# Fitting a nanobody to a bacterial DUF1330 protein

How does a binder settle onto a surface where acidic, basic and oily side chains lie close together? Covering the oily groups is favorable, but covering a charge strips away its water, a cost that a well-placed partner must repay. This is the problem posed by a patch of strands and helices on a bacterial DUF1330 domain-containing protein.

Target sequence: MRYARAIIGTHRNRPLHDFMPDSAPAYLIGHITIKDEAKWARYRAGVPATLEPWGGELVFRGRRAAVLAGHHDATDTVVLRFPDLASLQGWFNSSAYQALIPVREQAADVVLVAYES

Starting nanobody: QVQLQESGGGLVQAGGSLRLSCTTSGFTSRILELSWFRQAPGEEREFVGEILTNSGSTRYADSVKGRFTISRDNAKNTFYLQMNSLKTEDTAVYYCARELSYSPSDPGVGSSPWGQGTQVTVSS

All structures and binding outcomes here come from computation, and none is an experimental measurement. Numbering runs sequentially along each chain, without an antibody numbering scheme. Every swap is made in the binder, whose binding loops are CDR1, CDR2 and CDR3. Each design is built from and compared with the working design, meaning the best so far.

## Design 1

Q: What happens with R59N in CDR2, plus L100V and Y102N in CDR3?

A: The trio is predicted to impair binding severely and is dropped. Beforehand, binder R59 forms a salt bridge with target E37, and binder L100 grazes target L58. Binder Y102 rests against target E52, G56 and E57 and pairs backbones with target L58. The variant cannot be placed reliably. Losing a charge and a broad ring may both matter, but their effects cannot be separated.

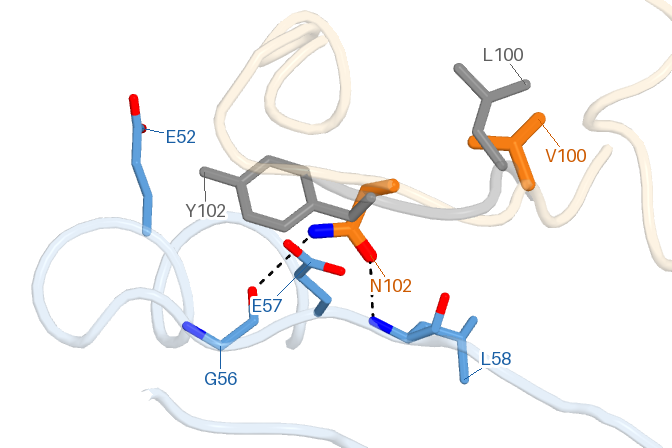
Y102N and L100V near target E52, G56, E57 and L58, with old side chains gray, new ones orange and target residues blue. Each close-up shows one of several predicted models, with close polar atoms joined by dashes; the text counts only contacts that most of the models share.

## Design 2

Q: How does L32W in CDR1 fare alongside E99D in CDR3?

A: Predicted binding stays about level, so neither is kept. Binder L32 touches target L58, whereas tryptophan spreads across target L58 through R61. The shorter D99 gives up salt bridges to target R44 and R61, which find new partners in binder S35 and E33, respectively. Binder Y102 also loses its backbone hydrogen bond. Gains and losses plausibly cancel.

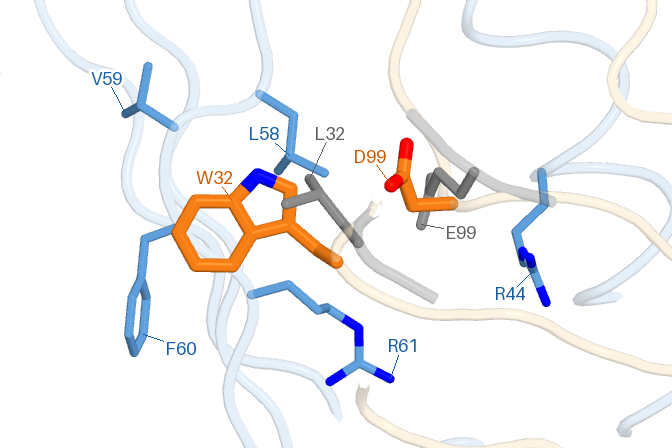
L32W and E99D beside target R44 and L58 through R61.

## Design 3

Q: What follows from T58W in CDR2 and P104Y in CDR3?

A: These swaps are predicted to impair binding and are set aside. In the working design, binder T58 hydrogen-bonds through its backbone to target R63, and binder P104 lies against target G55. No dependable complex emerges for the variant. The large rings may fit poorly, or losing proline may loosen the loop.

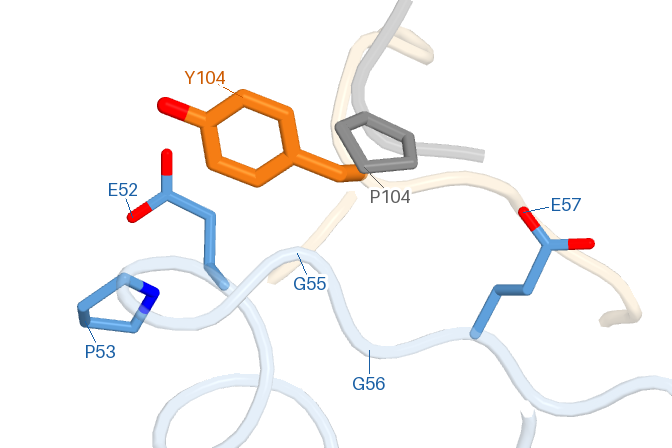
P104Y with target E52, P53, G55, G56 and E57.

## Design 4

Q: What do S57N in CDR2 and Y102W and S103T in CDR3 do together?

A: They are predicted to impair binding sharply, and the working design stands. Originally, binder S57 hydrogen-bonds to target R63, while binder Y102 packs near target G56 and binder S103 brushes target E57. The new contacts are uncertain. Each replacement is chemically similar but larger, so crowding is one possible cause.

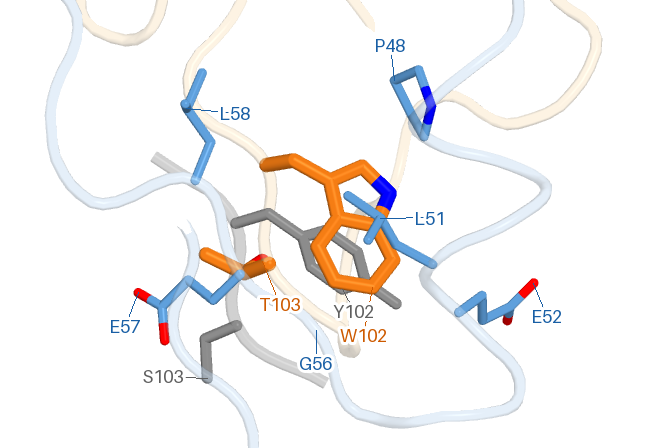
Y102W and S103T among target P48, L51, E52 and G56 through L58.

## Design 5

Q: What is the effect of R59W in CDR2 with E99I in CDR3?

A: The pair is predicted to impair binding greatly and is discarded. Binder E99 ordinarily pairs with target R44 and R61, and binder R59 with target E37. Neither hydrophobic replacement can form a salt bridge, which may leave target charges unsatisfied, although there is no trustworthy pose to confirm this.

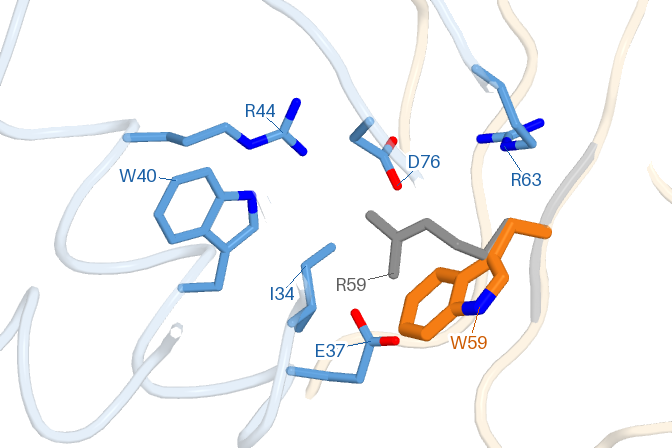
R59W laid onto the earlier design's pose, near target E37, W40, R44, R63 and D76.

## Design 6

Q: What does L32F in CDR1 do alone?

A: It is predicted to leave binding essentially unchanged, so leucine stays. The ring extends contact from target L58 to V59 and F60. Meanwhile, binder L52 loses contact with target G62, and binder S57 loses its backbone hydrogen bond to target R63. Extra packing in one loop seems to be offset in another.

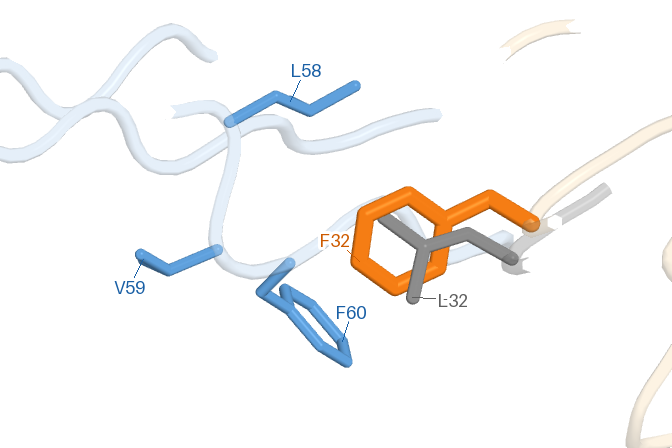
L32F against target L58, V59 and F60.

## Design 7

Q: How does the binder respond to I31L in CDR1?

A: This swap is predicted to impair binding and is not retained. Binder I31 has no consistent contact with the target, and the variant has no reliable placement, so contacts do not explain the result. Isoleucine, which branches closer to the backbone, may help shape the loop.

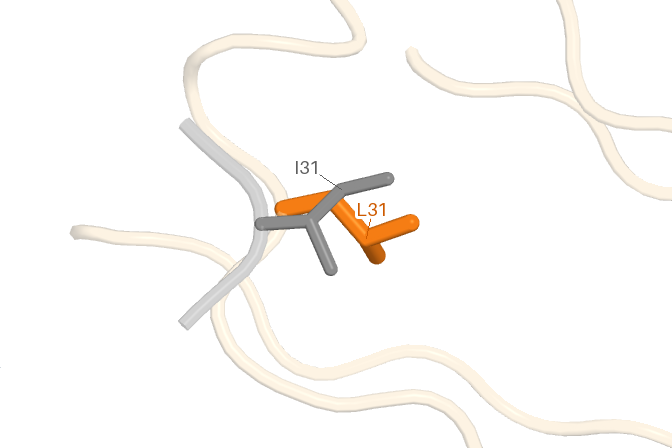
I31L, with no target residue close enough to draw.

## Design 8

Q: What if L32F in CDR1 is joined by L52H in CDR2?

A: The combination is predicted to improve binding and becomes the working design. Binder F32 now covers target L58 through R61. Where leucine lay along target R61, G62 and R63, binder H52 hydrogen-bonds to the backbone of R61 and still touches R63. Binder E33 and R59 gain salt bridges to target R63 and D76, respectively, although binder S57 and T58 lose backbone hydrogen bonds.

Since L32F alone makes little difference, histidine probably supplies the gain, by itself or in concert with the phenylalanine. Its ring can both pack against a strand and satisfy an exposed backbone group.

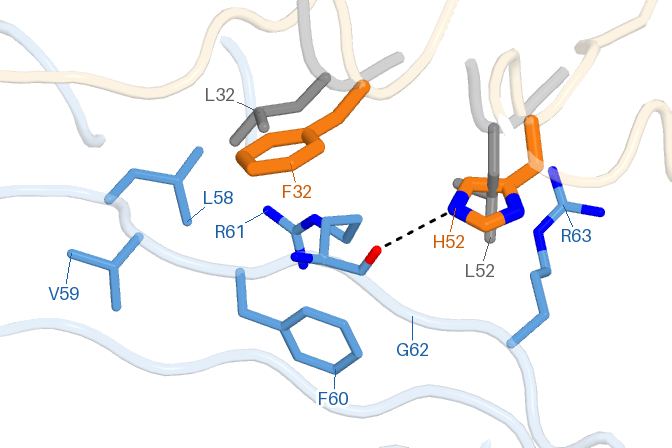
L32F and L52H along target L58 through R63.

## Design 9

Q: Where do E33S in CDR1 and S57K and R59D in CDR2 lead?

A: Together they are predicted to impair binding heavily, and none is adopted. In the working design, binder E33 and S57 both engage target R63, while binder R59 pairs with target E37 and D76. The variant's position is unresolved, but charge mismatch is a reasonable guess: the swaps remove an acid and add a base near that target arginine, and put aspartate near target acids.

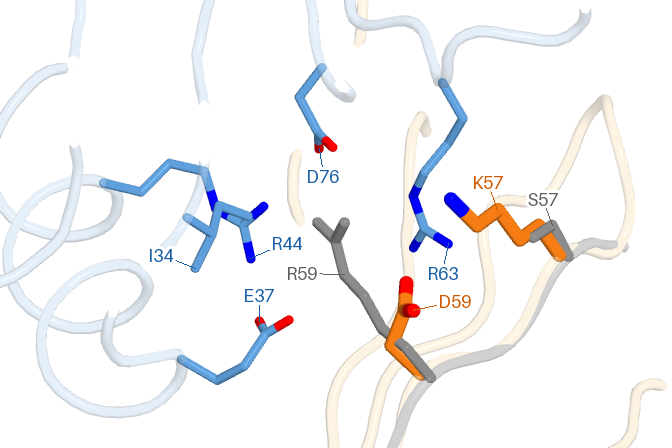
R59D and S57K overlaid on the earlier design's pose, with target E37, R44, R63 and D76.

## Design 10

Q: What comes of T53V in CDR2 and G108V in CDR3?

A: The valines are predicted to improve binding, and both enter the working design. Neither position touches the target consistently before or after, so the contacts offer no explanation. Valine might steady the loops, particularly in place of flexible glycine, but neither swap is tested alone.

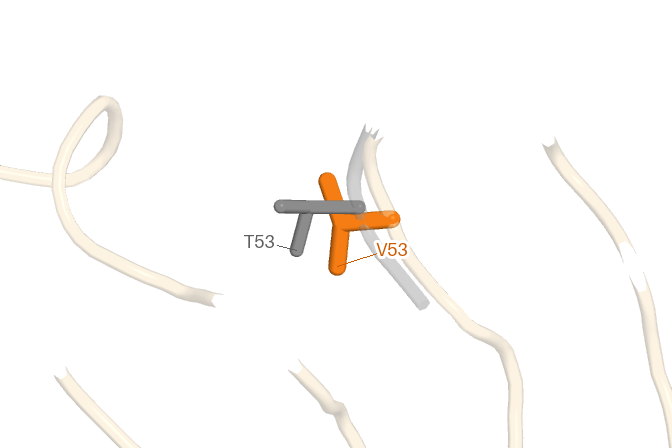
T53V, with no target residue within drawing distance.

## Design 11

Q: How do F32Y in CDR1 and E99Q in CDR3 affect the design?

A: They are predicted to impair binding drastically and are left behind. Binder F32 lies across target L58 through R61, and binder E99 forms salt bridges with target R44 and R61. Glutamine removes that charge, while tyrosine adds a hydroxyl that may be costly to bury. Either could be responsible, and the variant yields no credible pose.

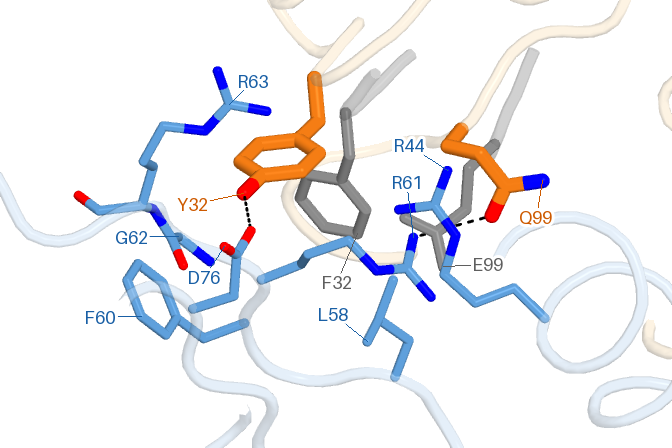
F32Y and E99Q near target R44, L58, F60 through R63, and D76.

## Design 12

Q: What does E50D in CDR2 change?

A: Shortening this acid is predicted to improve binding, and D50 is carried forward. Binder E50 reaches target R44 and R63, whereas aspartate keeps only the bridge to R63 and remains near the like charge of target E37. Elsewhere, binder Y102 gains contact with target P48, binder S57 loses a hydrogen bond to target R63, and binder R59 loses its bridge to target E37. The shorter side chain may let the interface settle more comfortably, outweighing the lost pairings.

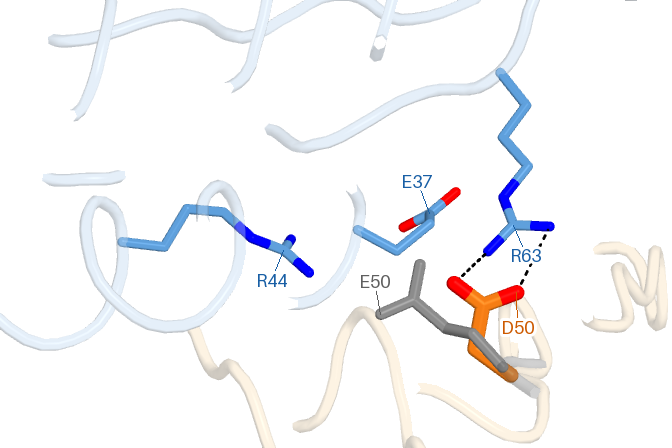
E50D with target E37, R44 and R63.

## Design 13

Q: What results from R59Y in CDR2 and E99H in CDR3?

A: Introducing these rings is predicted to impair binding severely, so the working design holds. Binder R59 pairs with target D76, and binder E99 with target R44 and R61. Tyrosine lacks the positive charge and histidine the negative one. Lost charge pairing is a likely cause, though the new arrangement cannot be modelled with confidence.

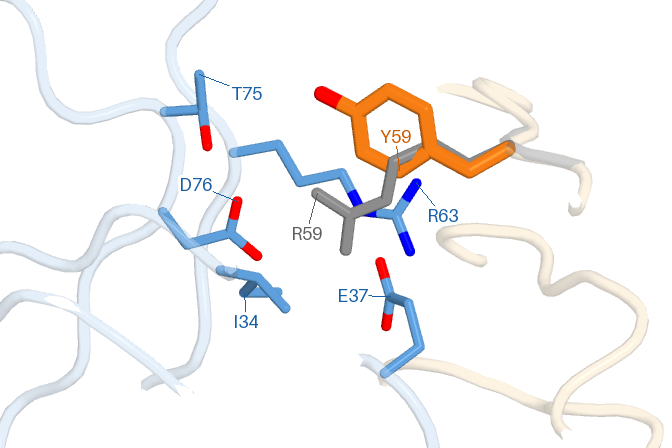
R59Y placed on the earlier design's pose, beside target I34, E37, R63, T75 and D76.

## Design 14

Q: How does the design fare with I51M, S57V and T58I, all in CDR2?

A: The set is predicted to impair binding greatly and is not kept. Binder position 51 still skims target R63, V57 keeps the backbone hydrogen bond to it and adds packing, and position 58 loses only a glancing touch. Binder R59 even regains its bridge to target E37. These contacts do not account for the decline, which might arise within the loop itself.

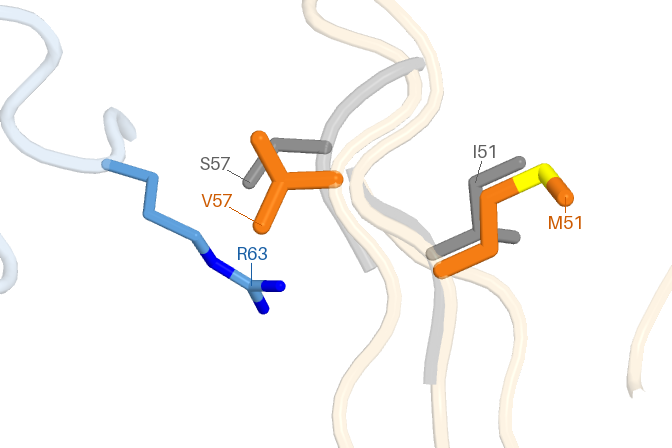
S57V and I51M beside target R63.

## Design 15

Q: What happens with N54R in CDR2, plus S103K and V109N in CDR3?

A: These swaps are predicted to improve binding, and all join the working design. Binder position 54 makes no lasting target contact in either form. Binder K103 loses serine's hydrogen bond to target E57, and binder N109 trades valine's packing against target P48 and A49 for a faint touch on E52.

The new contacts appear nearby: binder Y102 hydrogen-bonds to target E52 and the backbone of P48, and binder P104 meets target G56. This suggests that CDR3 reseats itself, though no single swap can be credited.

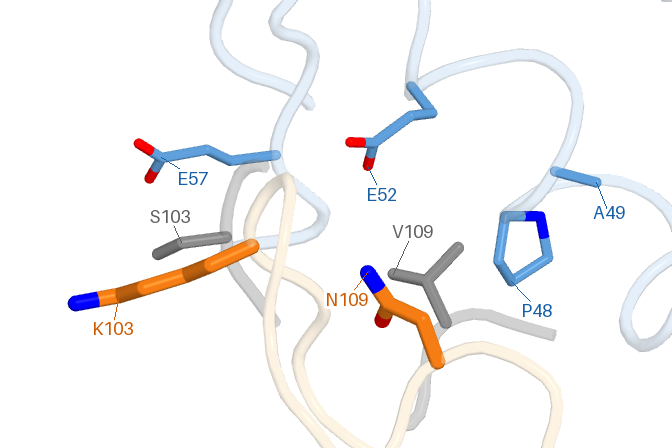
V109N and S103K near target P48, A49, E52 and E57.

## The resulting nanobody

Design 15 is the best overall, carrying L32F, E50D, L52H, T53V, N54R, S103K, G108V and V109N. Together these are predicted to improve binding greatly over the start, and the interface is modelled with confidence.

Final sequence: QVQLQESGGGLVQAGGSLRLSCTTSGFTSRIFELSWFRQAPGEEREFVGDIHVRSGSTRYADSVKGRFTISRDNAKNTFYLQMNSLKTEDTAVYYCARELSYKPSDPVNGSSPWGQGTQVTVSS

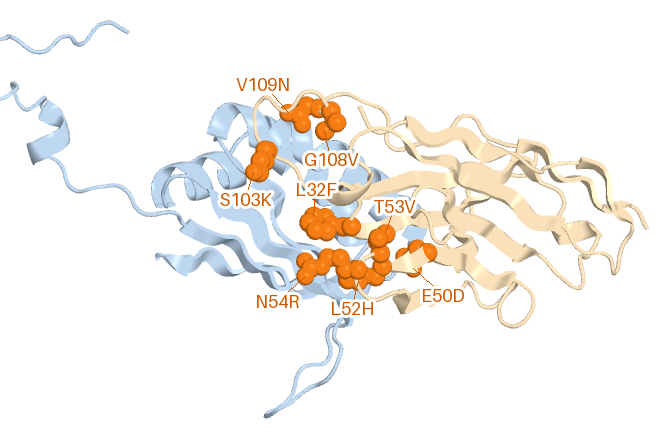
The whole final complex, with the target pale blue, the binder pale orange and side chains that differ from the start as orange spheres.

## What this target wants

The predictions favor acids facing the target's arginines: binder E33 with target R44 and R63, the short D50 with target R63, and E99 with target R44 and R61. Binder R59 supplies the opposite charge for target D76.

Along the target strand, they favor a ring that can hydrogen-bond, binder H52, accompanied by the hydrophobic F32 over target L58 through R61. In CDR3, binder Y102 combines aromatic packing with hydrogen bonds to target P48, E52 and L58. Beside it, binder P104 covers target G55 through E57, and binder S105 hydrogen-bonds to target E52. The binder's framework rings F37 and F47 rest on the helix around target E37.

The predictions disfavor designs that remove the acid at binder position 99 or replace binder S57, T58, R59 or Y102, although that evidence comes entirely from combined swaps. They also favor keeping binder I31 and pairing V53 with V108, a reminder that residues without steady target contacts can still shift predicted binding.